The target is a GrpB-like predicted nucleotidyltransferase (UPF0157 family) from Alphaproteobacteria.

Target sequence: MRPIMLVDYDPQWPALFEQRSEAIGPLLGHPAEFHHIGSTAVPGLCAKPKLDIDGVLASNNARLDATEYLKEADYRLHGNLHGADRWTFTKDEKPYGTRLYLCLPDNEAHEQRLLFRDYLRAHPEFAAGYAILKRRLAKEAKGNWDHYAGGKSDFVADILCRAKADRRQINEVIQY

Starting minibinder sequence: QSLFADLDRDDFQILLTKFRNYRGYLENRRRGDDDDDDDGFYASERMLEALLRYMDRHGIDDEEAREVRRALRAMR

Predicted structure:
């Protein structure tokens, strides 16, 4: 039984994201936009010790090509794990592992990751509350990954709803 | 007061997307403990109840509504 590990925010995570994106880009055979997502993209937020990166490719053919090239570069393909048309790849590396997600433009799951990240970046008190929640859940789960992931789902959904509501208010102000 | 008590159409769509991702996760559960980032692919009992209330209010009783009911029963 393996405990769920959370580490304190590492100020080197943004630089590591840039380094890894620069290393991944040439592998894909096609241009991609890379986005740092997840808890490691939010200053001050504890996270599992793996970087989460979205890579956006312009077409499904580009994604299929990139998939084969990534497998040749020691990325492990896990597939379209959540049925969200966002394909998961992992690579064990130091100091933190990489989780790379390939998707197409306008992918809804990708857009929600950006909304979540951006909202927590703008609202440090919610990020702090999330850190407290995650540490409590990791302790309570005693290695049960479904309990950990399930226990934070309401918080994530609440943040997305808040982020969407704020966008509507901003758009109304801009129009005047 | 409930976090999701009064879904509007936009909030419903957000939660429905979470349920669809959760269903995709359940179908691929055998991949071990390699969960992804801090996304919301998991669904909670509270979230599923809110989806069903919205669906009931708007007369949505399709296969997806039945899937939400099944998922809720499985959590209980």

All structures and binding outcomes here are computed predictions, and none was measured experimentally.

Round 1 combined R31W, at the end of the binder's first helix, with D39E in the following loop, and ranked worse. R31 had made no consistent target contact, and D39 had only grazed target V156. The mutant could not be placed on the target with confidence, so contacts could not explain the result.

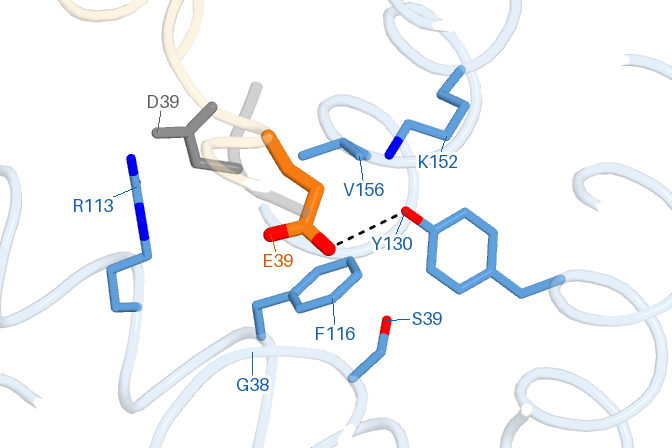
D39E beside target R113, F116 and V156, with the old side chain gray, the new one orange and target residues blue. Each close-up shows one of several predicted models, with close polar atoms joined by dashes; only those that persist from model to model count as bonds in the text.

Round 2 made D11R and K18R in the first helix and D37N and Y42I in the loop. Predicted binding was reduced. R18 settled against target V156 and A157, but R11 brought a positive charge near target R168. Neutral N37 gave up salt bridges to target R86 and R113, and I42, lacking a hydroxyl, lost the hydrogen bond to target D146. Any of these drawbacks could have contributed.

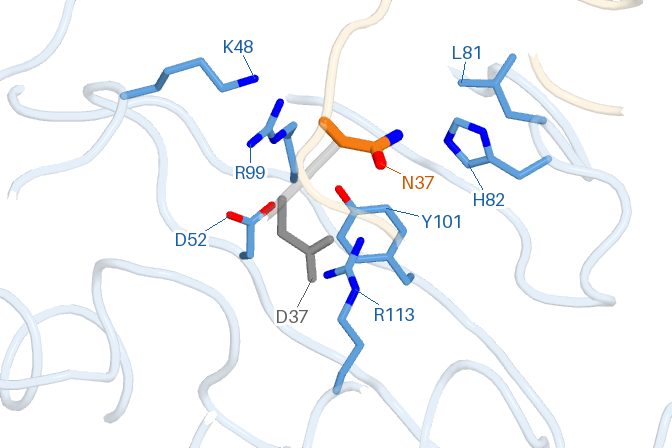
D37N with target K48, D52, R99, Y101 and R113.

Round 3 tested K18M alone, which ranked far better and was carried forward. The lysine had only brushed target Q112 and L160, whereas methionine lay against target V156, A157 and L160. This helical patch is hydrophobic, so a flexible, uncharged side chain probably covered it without the cost of burying a charge.

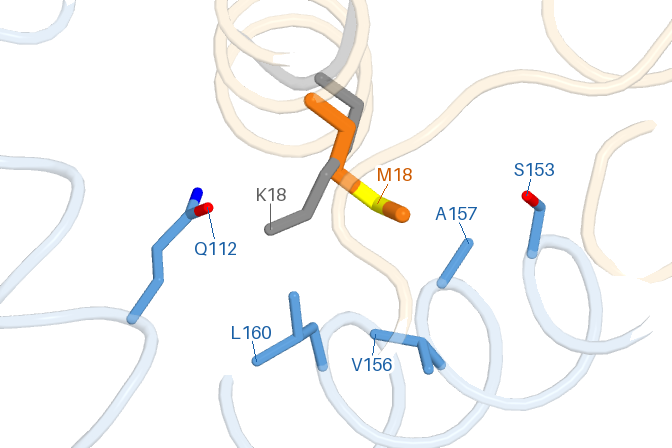
K18M with target Q112, V156, A157 and L160.

In round 4, I14L, R20D and N21Y in the first helix, with F41R in the loop, left predicted binding about unchanged and were not kept. Y21 extended from target H82 to A84 and A109, while L14 lost touch with target K164, and position 20 stayed peripheral. R41 hydrogen-bonded to target Q112, but sat near the like-charged R113 and abandoned phenylalanine's contacts with target V156 and L160. Gains and losses may have cancelled.

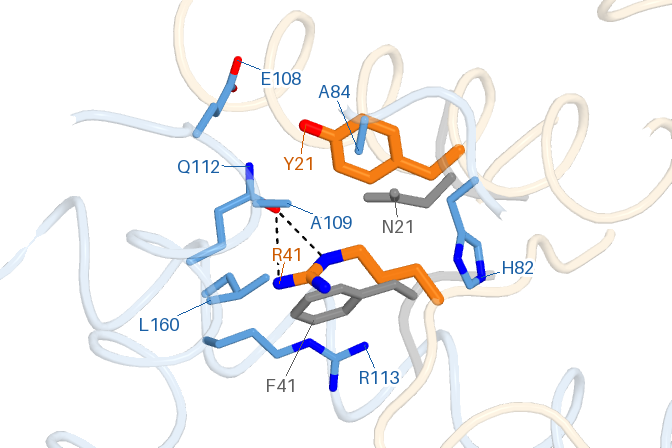
F41R and N21Y with target H82, A84, A109, Q112 and R113.

Round 5 paired N21E and Y25L in the first helix, giving a better predicted binder that became the best design so far. E21 stayed against target H82, reached A84 and formed a salt bridge with R113. L25 traded tyrosine's hydrogen bonds to target W145 and D146 for contact with H82. The new charge pair was a plausible benefit, although neither mutation was tested alone.

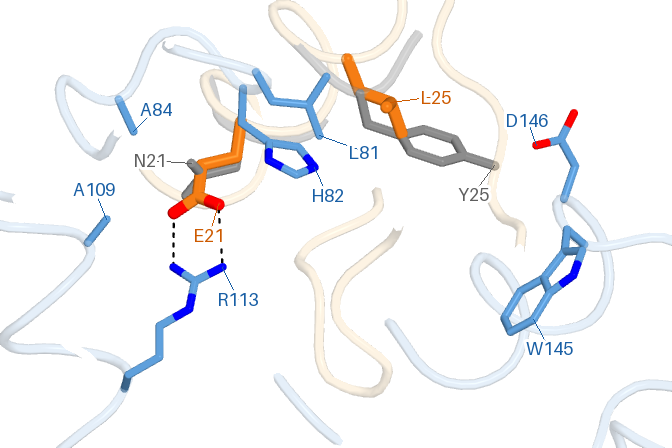
N21E and Y25L with target H82, R113, W145 and D146.

Round 6 changed the loop with G32W, D35H, D39H and Y42V, and the predicted effect was negative. W32 found target W145 and A149, but H35 lost salt bridges to target K50 and R76. H39 gave up hydrogen bonds to target S39 and Y130, and V42 the one to target D146. The added nonpolar contact apparently did not make up for these polar interactions.

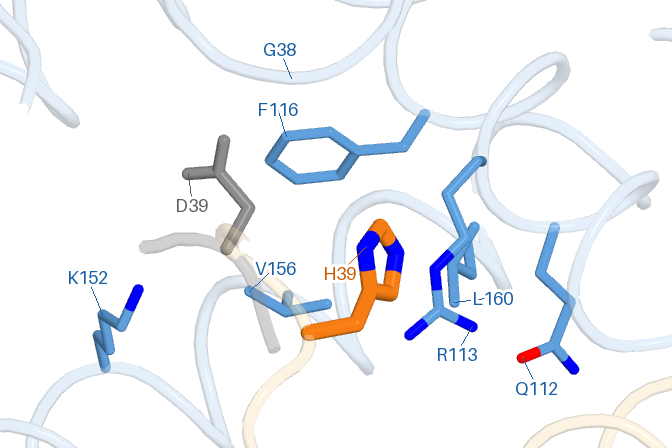
D39H with target G38, R113, F116 and V156.

Round 7 introduced N28L in the first helix and D34Q in the loop; it ranked about the same and was set aside. L28 still rested on target L81, without asparagine's hydrogen bond to that backbone. Q34 exchanged interactions with target R2 and K48 for contact with W145. Binder D37 gained a salt bridge to target K50, suggesting that the loop could compensate by changing partners.

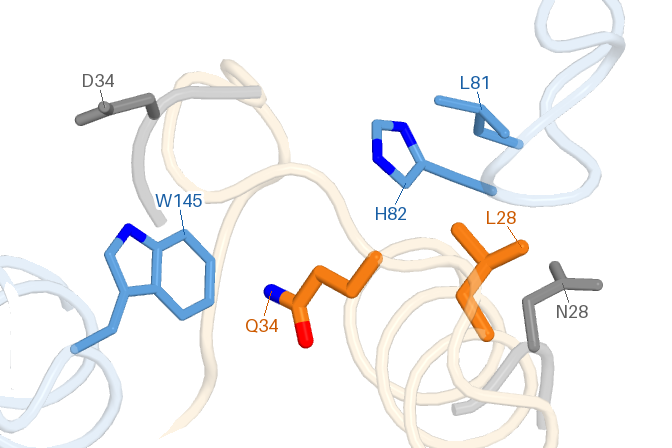
D34Q and N28L with target L81, H82 and W145, the old binder overlaid on the new pose.

Round 8 made S44L, just before the second helix, and predicted binding was greatly reduced. Serine had hydrogen-bonded to target D154. Leucine touched target G150 and S153 but could not supply that bond, and its bulk may have fitted poorly so close to the target helix.

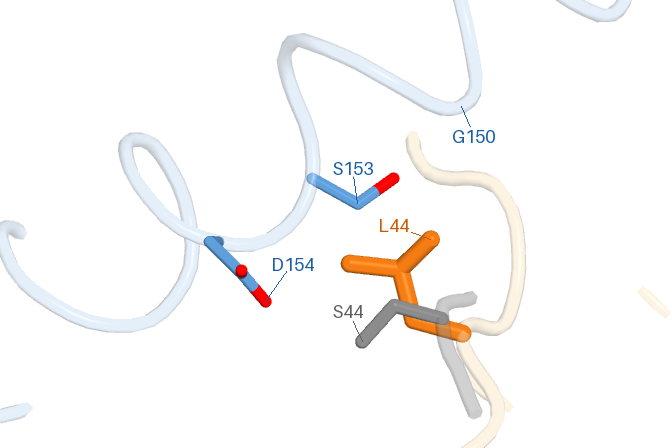
S44L with target G150, S153 and D154.

Round 9 joined the loop mutations D34Q, Y42I and A43Q to M47P in the second helix, producing a poorer predicted binder. Q43 gained contact with target A149 and G150, but I42 lost those residues and D146, and Q34 lost the salt bridge to target R2. P47 largely surrendered methionine's contacts with target S153 and A157, and proline may also have strained the helix. No one mutation could be singled out.

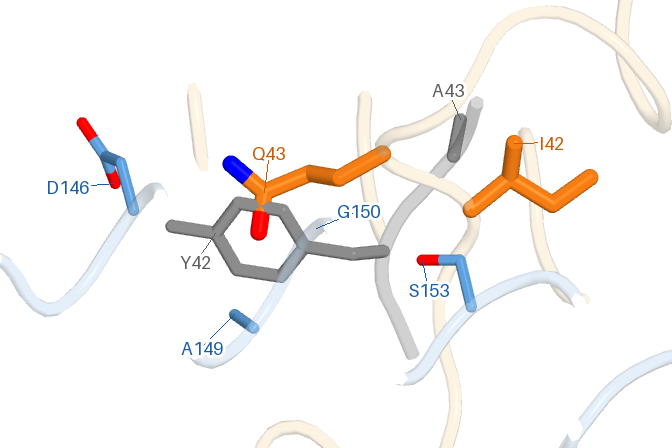
Y42I and A43Q with target D146, A149, G150 and S153.

Round 10 brought T17V and N28A to the first helix and D36P and A43V to the loop. Predicted binding was improved, and all four were kept. V17 retained contact with target E108 and Q112, A28 still touched target L81, and V43 remained marginal. P36 swapped a backbone hydrogen bond to target K48 for contact with W145, while binder D35, D37 and D38 made new polar interactions with target R99 or H82. Proline suits aromatic surfaces and may have steadied the loop, but its effect was not isolated.

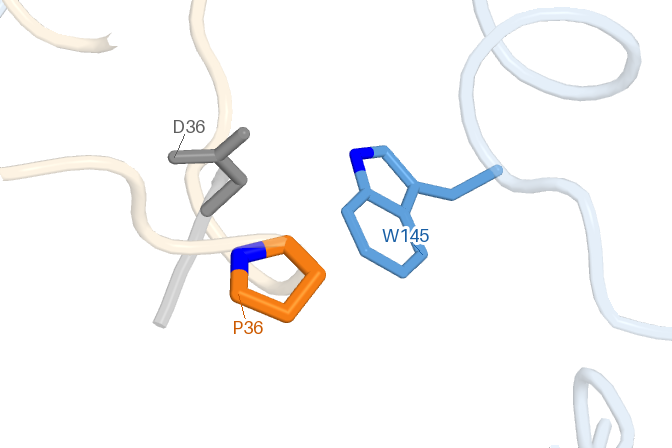
D36P with target W145, the old binder overlaid on the new pose.

With G24L in the first helix and Y42D in the loop, round 11 ranked worse. L24 reached target L81, but D42 kept only target A149, losing G150 and the hydrogen bond to D146. The binder also shifted on the target. An aspartate near acidic D146 was a likely liability, though the added bulk at 24 could also have mattered.

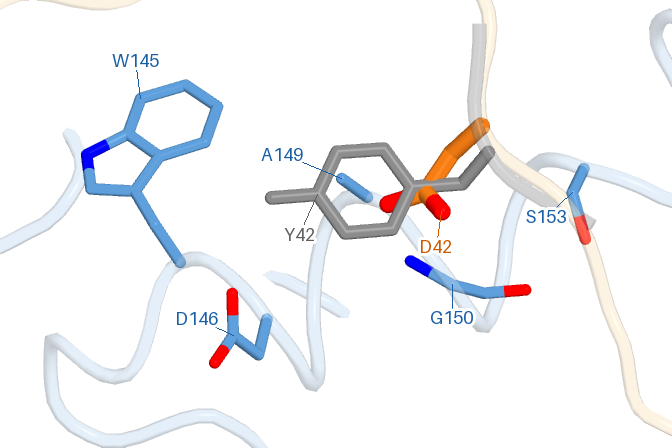
Y42D with target D146, A149 and G150.

Round 12 tried D33L in the loop, with essentially no predicted effect, and it was not retained. Leucine made firmer contact with target L81 than aspartate had, while binder D38 lost its salt bridge to target R99. Extra hydrophobic contact here brought no net benefit.

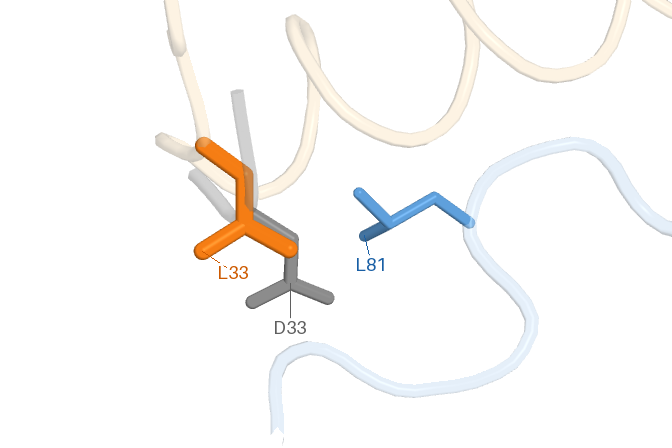
D33L with target L81.

Round 13 shortened a loop side chain with D38A. Predicted binding was about unchanged, and the best design so far stood. D38 had touched target L81, hydrogen-bonded to H82 and paired with R99, all of which alanine only skimmed. Those interactions seemed dispensable, perhaps because they just repaid the cost of stripping water from the carboxylate.

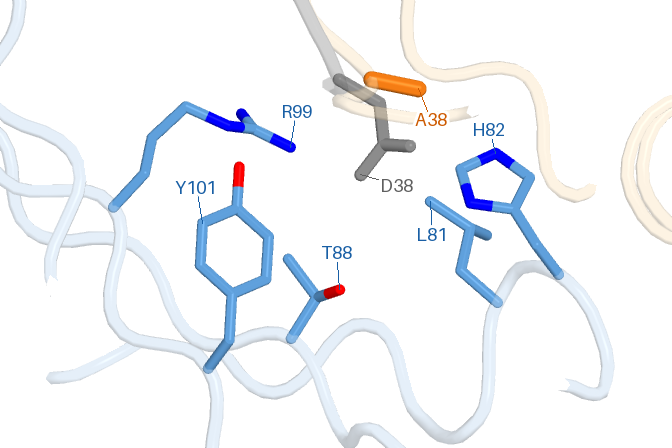
D38A with target L81, H82 and R99.

Round 14 returned to the end of the loop with S44N, which ranked worse. Asparagine preserved the hydrogen bond to target D154, but the backbone bond to S153 disappeared, as did binder D38's contacts with target H82. Together with S44L, this suggested that the position needed a small side chain as well as a polar one.

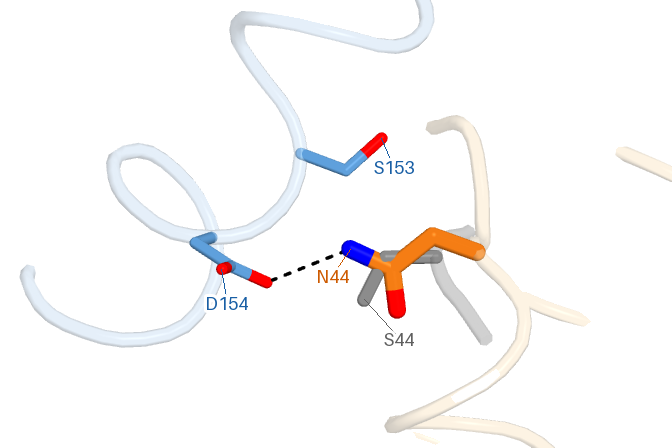
S44N with target S153 and D154.

In round 15, L15K in the first helix had a negative predicted effect. Both side chains lay only loosely against target A157 and C161, so direct contacts explained little. However, binder L3 and F4 lost their hold on target D154, A157 and D158, hinting that leucine had helped position the N-terminal loop.

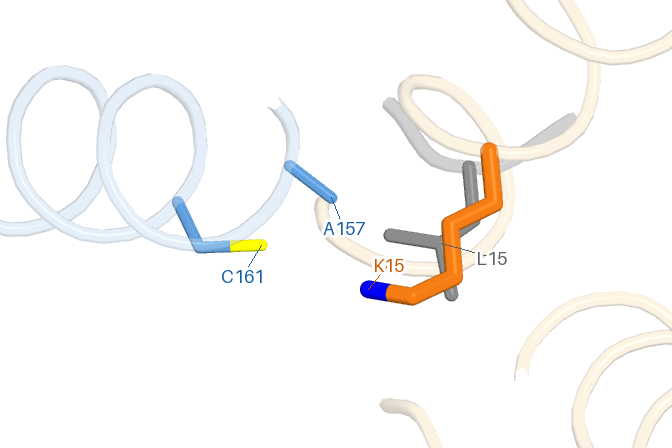
L15K with target A157 and C161.

The best design overall came from round 10 and carried T17V, K18M, N21E, Y25L, N28A, D36P and A43V. It ranked far better than the start, with a confidently predicted interface.

Final sequence: QSLFADLDRDDFQILLVMFREYRGLLEARRRGDDDPDDDGFYVSERMLEALLRYMDRHGIDDEEAREVRRALRAMR

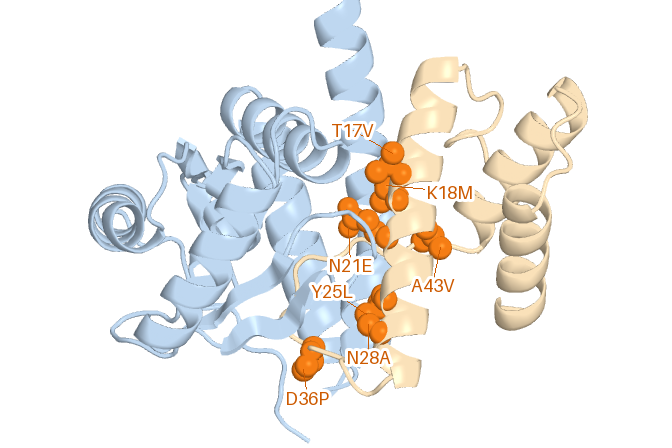
The final complex, with the target pale blue, the binder pale orange and side chains that differ from the start as orange spheres.

The predictions favored nonpolar coverage of the target helix bearing V156, A157, L160 and C161. Methionine at binder position 18 gave the clearest gain, with F4, I14, F41 and M47 covering the same face. Around it, the favored design matched charges: binder D8 and D10 with target R168, E21 and D39 with target R113, D35 with target R99, R29 with target D146, and R46 with target D154. Most of these pairs were not tested individually.

The predictions also favored a small hydrogen-bonding serine at binder position 44, facing target D154, and leucine over lysine at 15. Tyrosine at 42 appeared worth keeping for target D146, A149 and G150: every design that replaced it ranked worse, though always with other mutations present. Binder positions 33 and 38 tolerated substitution without benefit. The changes to avoid were lysine at 15 or 18, larger side chains at 44 and, less certainly, removal of several acidic loop residues at once.